# Fitting a helical minibinder to a flagellar/type III secretion protein

The site posed a problem of mixed chemistry: a broad stretch of aromatic and aliphatic side chains, spread over several helices and bordered by charged groups. A binder had to bury that oily surface with side chains of matching shape while accommodating the polar rim. The target was a flagellar biosynthesis/type III secretory pathway protein from Lachnospiraceae, possibly just one domain of it.

Target sequence: MAAQREQLQNEYQRKQETLQDEFREKQKNMEKDLVDVILEVFNKVFHIQFDNKKHILMYLIDDAILNIEGDKKFRIKVANSNVMFLENHKEEILERVGAGIEIEIVADSSMDGNSCVIETDSGVFDCSLGVQLENLIKDIKSLCL

Starting binder: SRDERMVDIALEKMDEFKALVREVRRLRREGRIPPDELRAYFVAQLRSILGEWEAELAEVAAQ

The predicted pose of the binder on its target:
Amino acid sequence: MAAQREQLQNEYQRKQETLQDEFREKQKNMEKDLVDVILEVFNKVFHIQFDNKKHILMYLIDDAILNIEGDKKFRIKVANSNVMFLENHKEEILERVGAGIEIEIVADSSMDGNSCVIETDSGVFDCSLGVQLENLIKDIKSLCL
Amino acid sequence: SRDERMVDIALEKMDEFKALVREVRRLRREGRIPPDELRAYFVAQLRSILGEWEAELAEVAAQ
């Protein structure tokens, strides 16, 4: 049991060291392509499988609501597997975004566990992590011209 | 866990990059900084955030 735990810990340490080495190497070899390095590091971190997908989902919802100006009614569409989690944490979301905000959690069978769509009177917003990252990279590219 | 910490750091860096984009866009709209100088500032700040990220990842690996 102790040997098995140590082996798993060593494997995680090797993975961490590999990520650091890849980050350093990419930075050196792609100095003129800084944006690609940023995107690659994000992709590697978010591609690592772990049990914190709910934490990422909470971040995406908070960020989206705080950046959608003028609307007070939000219909949050997520995969069936995430509905109960969000209902249980709805009060937590309301504390961060404001008491005048109304939130409805809706299941959508067409969505996977990493997807989130927010519907408001102003429109429909895809708030998935991939879309958020893609938008950020696009913004960074536009400023580097 | 280490994986959770790495994700938390990445989310923090995403916020820092977003904030930098907003700052640079505001400065560009104000028009008080030459465009080439503003671009150089932006690139320098991108490199700084990446450097901080590398250091934080190294700290997670040491734990």

The binder's 63 residues presented two helices to the site. Each round made substitutions in the parent sequence, the best design up to that point, and was judged against it. All structures and binding effects here were computed, not measured, and may be mistaken.

## Round 1: D3Y + V7M

D3Y + V7M left the prediction essentially level. Near the start of helix 1, Y3 kept the aspartate's contact with target F50 and added I48, while M7 traded target N52 for F46 and F50, retaining I56. The extra hydrophobic contact brought no net benefit, and binder A10 lost target F42.

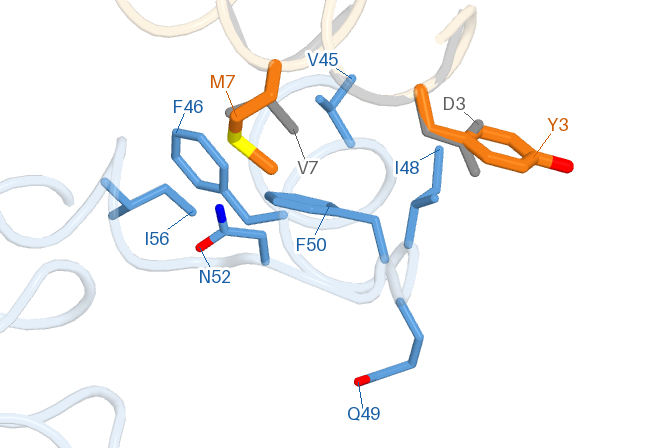
V7M and D3Y near target F46, I48, F50, N52 and I56, with old side chains gray, new ones orange and target residues blue. In every panel, a dashed line is a polar contact in that particular model; the text goes by what most predictions agree on, which may be fewer bonds.

## Round 2: A10P + F17P

A10P + F17P came out far behind in the prediction, with no reliable placement on the target. In the parent, A10 had nestled against target F42, V45 and F46, and F17 against I38, F42, L136 and I140. Proline lacks the amide hydrogen that helical bonding requires, so these substitutions probably disrupted helix 1 as well as removing an aromatic ring.

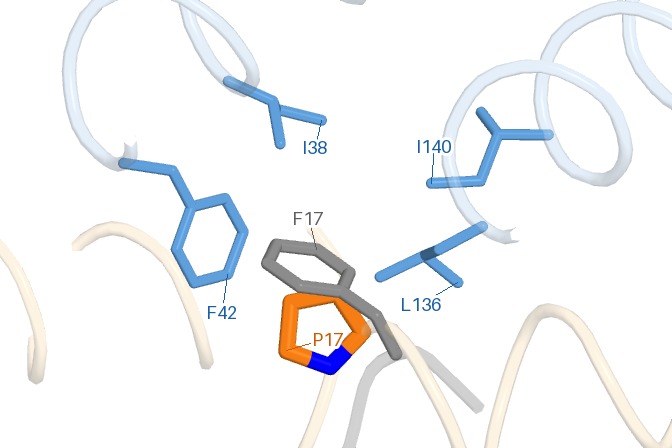
F17P, laid onto the parent's pose, beside target I38, F42, L136 and I140.

## Round 3: K13R + R25Y

K13R + R25Y was expected to be a much weaker binder, and its position on the target could not be modelled with confidence. K13 had only grazed target F42, whereas R25 had lain against L143 and formed a salt bridge with D139. Tyrosine cannot supply that charge, but neither substitution could be blamed individually.

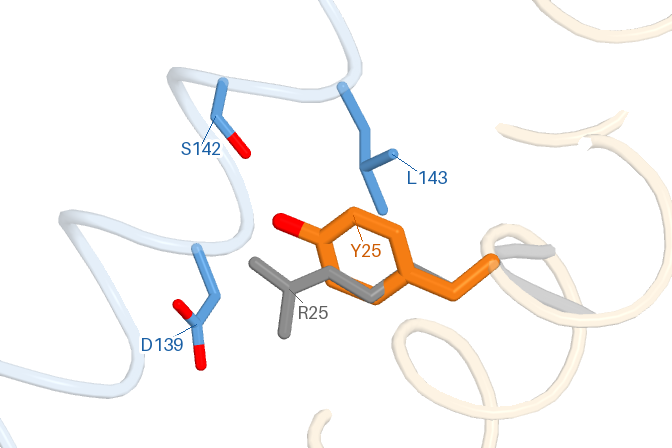
R25Y, superimposed on the parent's pose, near target D139, S142 and L143.

## Round 4: R2K + R25Q

With R2K + R25Q, the prediction hardly moved. Position 2 made no lasting target contact with either side chain. Q25 stayed against target L143 but gave up D139. The salt bridge therefore looked dispensable, and its loss alone was an unlikely explanation for round 3.

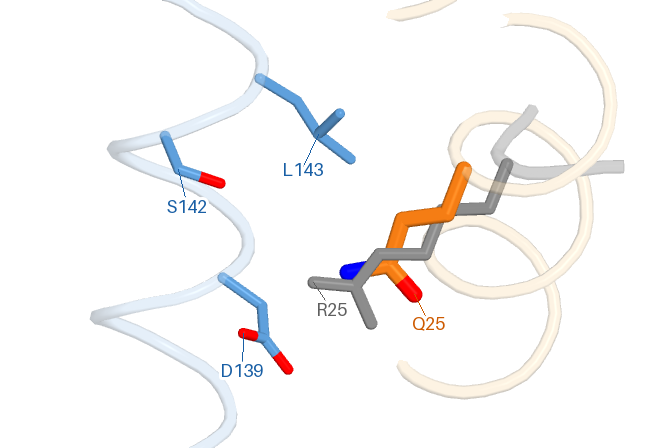
R25Q alongside target D139, S142 and L143.

## Round 5: L11M + V43I

The modelled interface was about as good with L11M + V43I as without. M11 met the same target rings as leucine, F46 and Y59. On helix 2, I43 settled against target E31 and C144, where valine had only brushed L34 and C144. Binder D15 meanwhile lost its hydrogen bond and packing with target Y59, perhaps offsetting any gain.

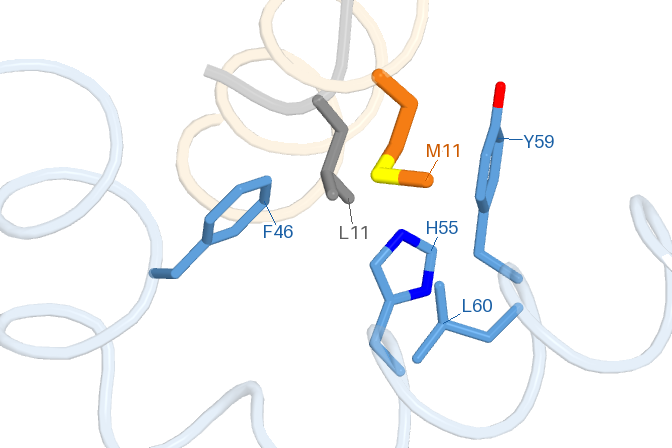
L11M among target F46, H55, Y59 and L60.

## Round 6: M14V + K18I

M14V + K18I fell far behind in the prediction and yielded no trustworthy binding mode. M14 had reached target F42, F46 and L133, while K18 had paired with D63 and hydrogen-bonded to Q132. Valine probably lacked the reach to fill that space, and isoleucine offers no polar group. Both are also β-branched, which helices tend to disfavor.

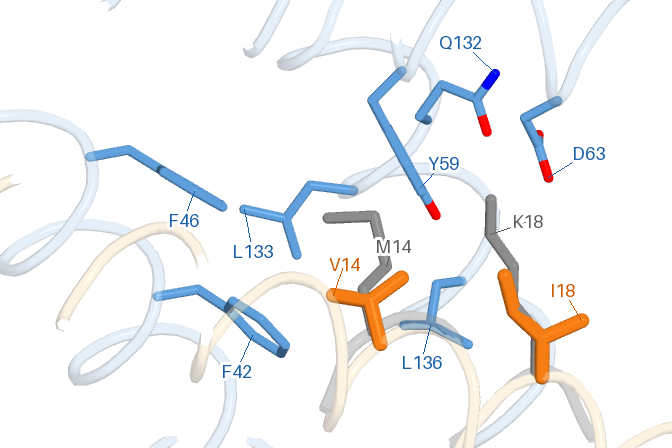
M14V and K18I, laid onto the parent's pose, near target F42, F46, D63, Q132 and L133.

## Round 7: K18Y + A61F

K18Y + A61F drew level with the parent in the prediction. Y18 gave up the salt bridge to target D63 but rested against Q132 and L136 and hydrogen-bonded to their backbone, plausibly an even exchange. Position 61 stayed clear of the target, and binder D15 lost its packing against target Y59.

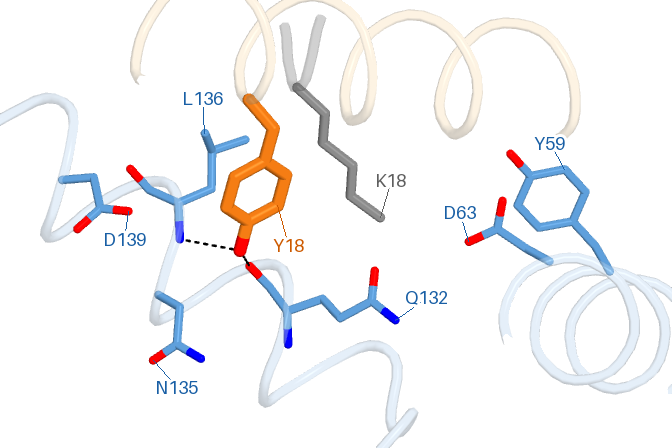
K18Y near target D63, Q132 and L136.

## Round 8: R47A + E54L

R47A + E54L came out ahead in the prediction and became the parent sequence. On helix 2, A47 preserved the arginine's contact with target L34, and L54 lightly touched V41, where glutamate had made no persistent contact. Binder F17 lost target I140. These small changes explained little, although removing charges beside a hydrophobic surface may have made it easier to bury.

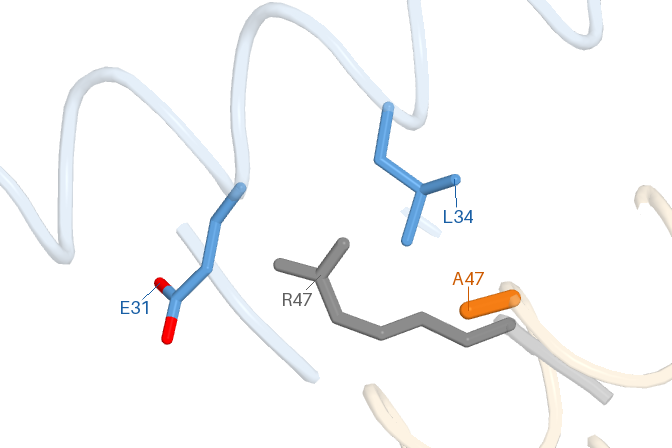
R47A next to target E31 and L34.

## Round 9: R5E + R25Q

R5E + R25Q was expected to bind about as well as the new parent. The charge reversal at position 5 lay away from the interface. Q25 again kept target L143 and let go of D139, reinforcing the inference that this salt bridge was optional.

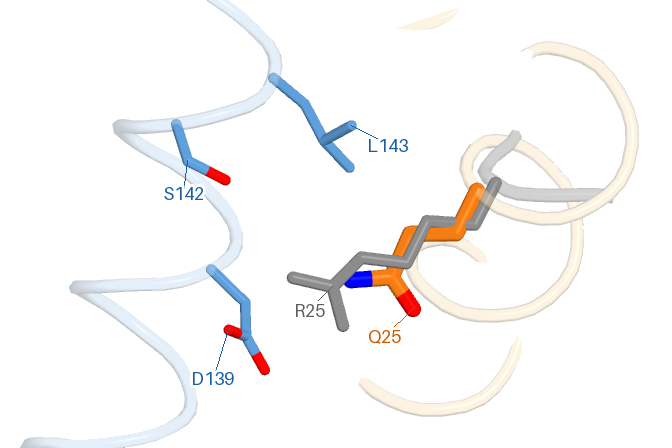
R25Q beside target D139, S142 and L143.

## Round 10: D3N + K18Y

With D3N + K18Y, the modelled interface deteriorated sharply. Position 3 merely moved its glancing contact from target Q49 to N52. Y18 again replaced the D63 salt bridge with backbone hydrogen bonds to Q132 and L136, but packed only against L136. Binder D8 lost its hydrogen bond to target H55, and binder A47 lost target L34. Since K18Y had been tolerated in round 7, the penalty could reflect D3N, the changed parent or their combination.

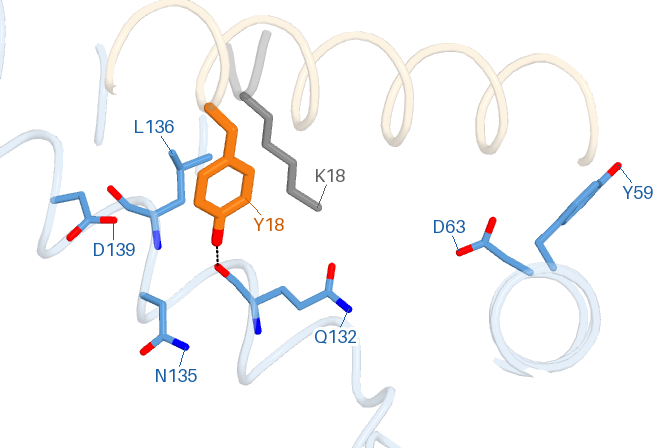
K18Y with target D63, Q132 and L136.

## Round 11: D15L + R28W

D15L + R28W made no real difference to predicted binding. L15 still leaned against target Y59, though without the aspartate's hydrogen bond. W28 found no stable partner, where arginine had skimmed target S142 and L143. Neither polar side chain seemed essential, and adding hydrophobic bulk at the rim earned nothing.

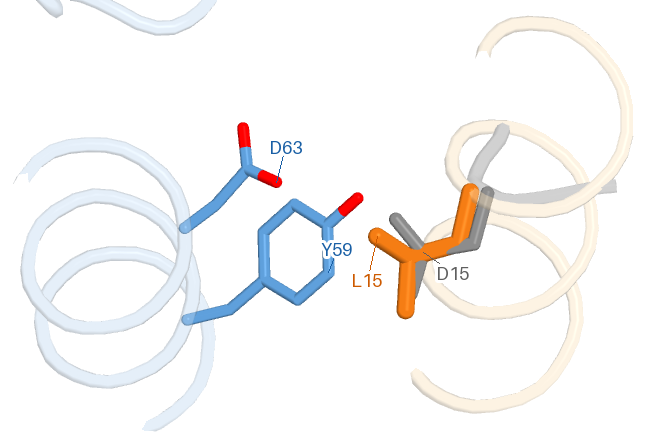
D15L near target Y59 and D63.

## Round 12: D3S + K18N

The prediction for D3S + K18N was on a par with the parent's. S3 remained peripheral, brushing target I48 and N52 instead of Q49. N18 surrendered both the D63 salt bridge and the Q132 hydrogen bond, keeping only faint contact with Y59 and L136. Losing the lysine's interactions was thus unlikely to account by itself for rounds 6 and 10.

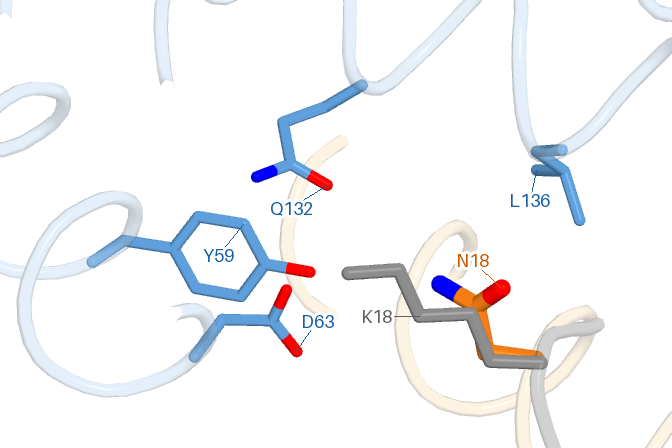
N18 from the K18N substitution, near target Y59, D63, Q132 and L136.

## Round 13: M14Y + W53M

M14Y + W53M was expected to be a much stronger binder and took over as the parent sequence. M14 had contacted target F42, F46, L129 and L133; Y14 lay among F46, F50, Y59, L133 and L136. On helix 2, M53 met target V45 and F46, where tryptophan had met V41 and F42.

The binder shifted as a whole. Its A10 moved from target F42 and V45 to Q49 and F50, its L11 gained F50, and its D8 lost the hydrogen bond to H55. A ring at 14 plausibly suited the target's aromatic cluster, while a slimmer, flexible residue at 53 may have allowed the new seating. Their contributions could not be separated.

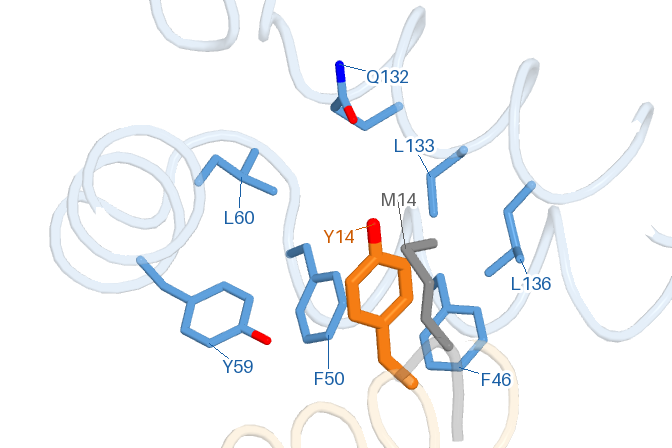
M14Y among target F46, F50, Y59, L133 and L136.

## Round 14: R39A + F42T

R39A + F42T landed far behind in the prediction. R39 had formed a salt bridge with target E31 and lain against C144 and the like-charged K28; alanine only grazed Q27. Binder F42 had covered target I140, L143 and C144, of which threonine kept just L143. The binder slid, with its A10 and L11 leaving target F50, suggesting that this part of helix 2 helped position the whole design.

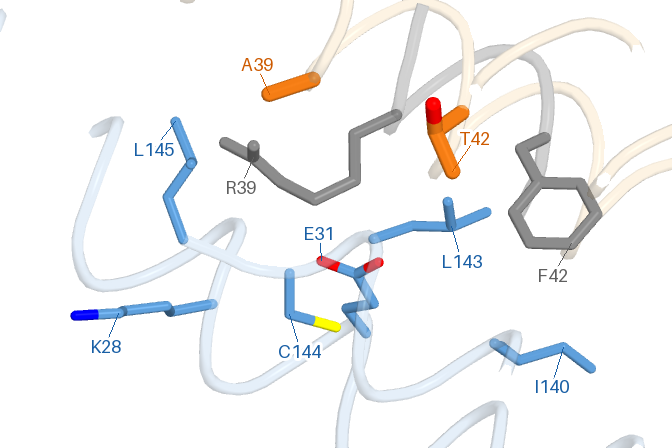
R39A and F42T facing target K28, E31, I140, L143 and C144.

## Round 15: Y14M + L54E

The modelled interface deteriorated greatly with Y14M + L54E, which restored two starting residues. M14 regained target F42 but lost F50 and L136. E54 only skimmed target V37 and V41, where leucine had by now been seated against V41. Binder A10 and L11 also lost target F50. M53 was evidently insufficient to hold the new arrangement without Y14, L54 or both.

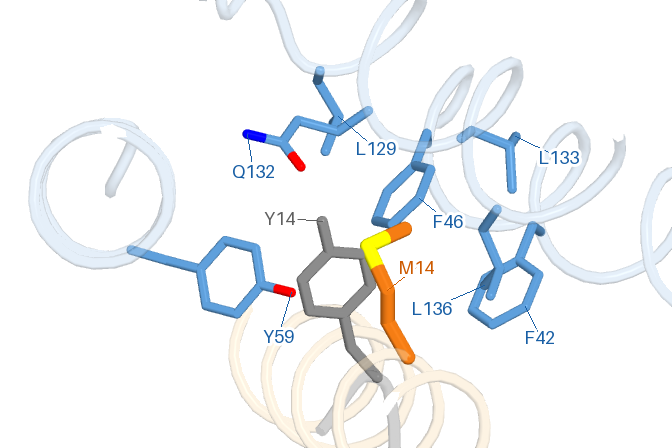
Y14M near target F42, F46, Y59, L133 and L136.

## Round 16: F42E + V43I

F42E + V43I was expected to be a far weaker binder. E42 retained target L143, lost I140 and C144, and brought its negative charge close to E31. I43 contacted target Q27, M30 and E31 instead of E31, L34 and V35, and the binder shifted, its helix 1 losing contacts with target F50. The glutamate was the likelier culprit, since V43I had been tolerated in round 5, albeit in an earlier parent.

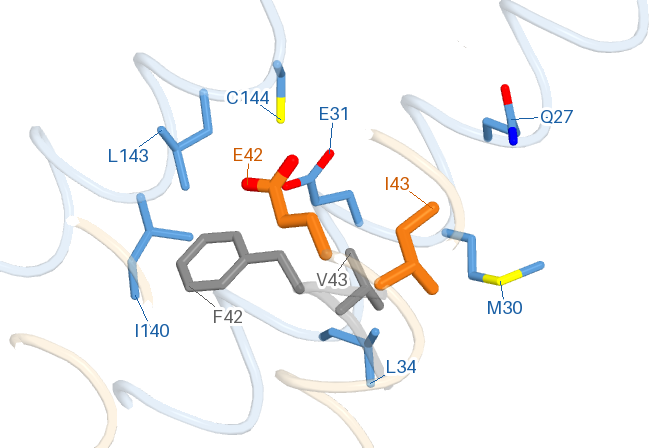
V43I and F42E near target Q27, M30, E31, I140, L143 and C144.

## Round 17: F42Y + L57I

Conservative as it was, F42Y + L57I came out far behind in the prediction. Y42 kept target I140, L143 and C144 and added a hydrogen bond to the I140 backbone. I57 brushed target V41 as well as V45. Yet the binder moved, and its A10 and L11 again lost target F50. Accommodating the hydroxyl may have displaced it, though a contribution from L57I could not be excluded.

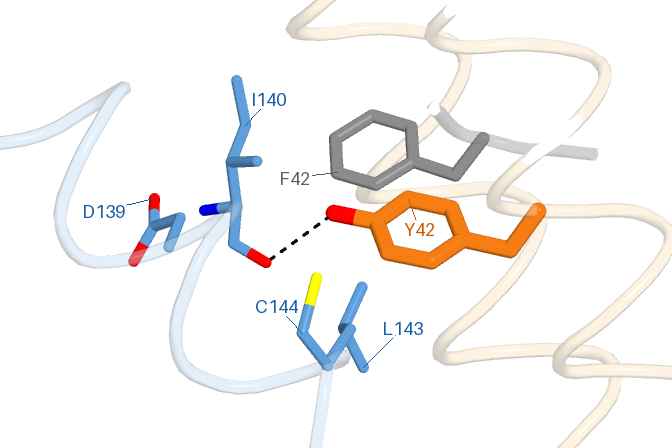
F42Y beside target I140, L143 and C144.

## Round 18: F17L + R25I

F17L + R25I caused a large deterioration in the modelled interface. L17 kept target F42 but exchanged F46 for L136 and I140. I25 stayed against target D139 and L143 without a salt bridge. Binder Y14 lost target F50, and binder L11 and V21 lost target I56 and L143, respectively. New hydrogen bonds from binder Y14 and K18 did not compensate. Given the earlier tolerance of R25Q, losing the ring at 17 or introducing β-branching at 25 seemed more plausible than losing the charge.

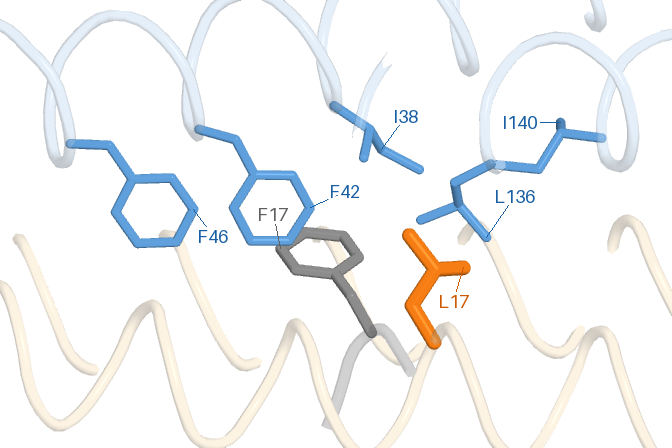
F17L among target F42, F46, L136 and I140.

## Round 19: R39K + L46M

R39K + L46M was predicted to be a much weaker binder. K39 kept the salt bridge to target E31, moved away from K28 and hydrogen-bonded to the C144 backbone. M46 added target L34 to the leucine's I38 and I140, and binder V21 gained target D139. The contacts did not explain the loss.

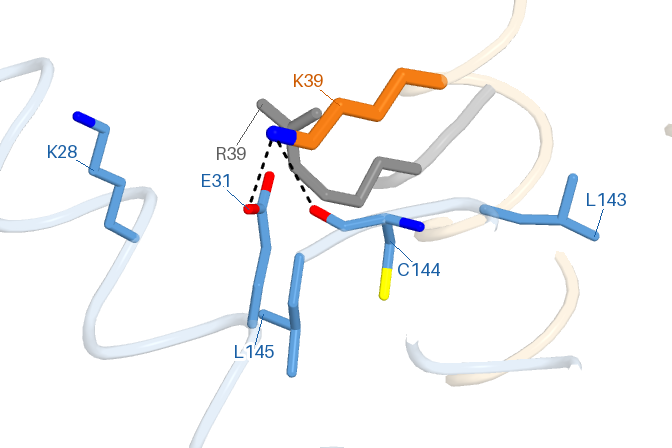
R39K near target K28, E31 and C144.

## The best design and the target's preferences

The best design was the one from round 13, carrying M14Y + R47A + W53M + E54L. It came out far ahead of the start in the prediction, with a confidently modelled interface.

Final binder: SRDERMVDIALEKYDEFKALVREVRRLRREGRIPPDELRAYFVAQLASILGEMLAELAEVAAQ

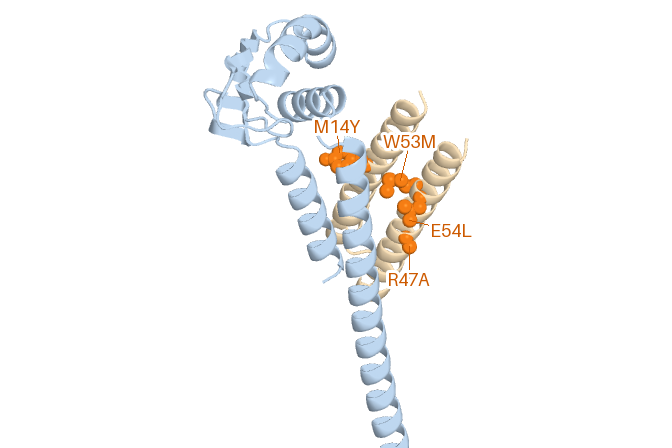
The whole final complex, with the target pale blue, the binder pale orange and side chains that differ from the start as orange spheres.

The predictions favored a closely fitted hydrophobic core, though paired substitutions left individual credit uncertain. On binder helix 1, that meant tyrosine at 14 among target F46, F50 and Y59, phenylalanine at 17 against target F42 and F46, and a small alanine at 10. Aliphatic residues at 7 and 11 covered target F50 and I56, and valines at 21 and 24 covered L143.

On helix 2, the predictions favored phenylalanine at 42 over target I140, L143 and C144, with arginine at 39 beside target E31. Binder V43, L46, L50, M53 and L54 formed a nonpolar strip along target L34, V35, I38, V41, V45 and F46, with alanine at neighboring position 47.

The rim was more forgiving: binder positions 15, 18 and 25 could each lose their charge in some variants at little predicted cost. The predictions argued against helical prolines, smaller residues at 14 or 17, and any of the tested replacements at 39 or 42. Extra contacts or hydrogen bonds were no guarantee of improvement, especially when they came with helix 1 loosening its hold on target F50.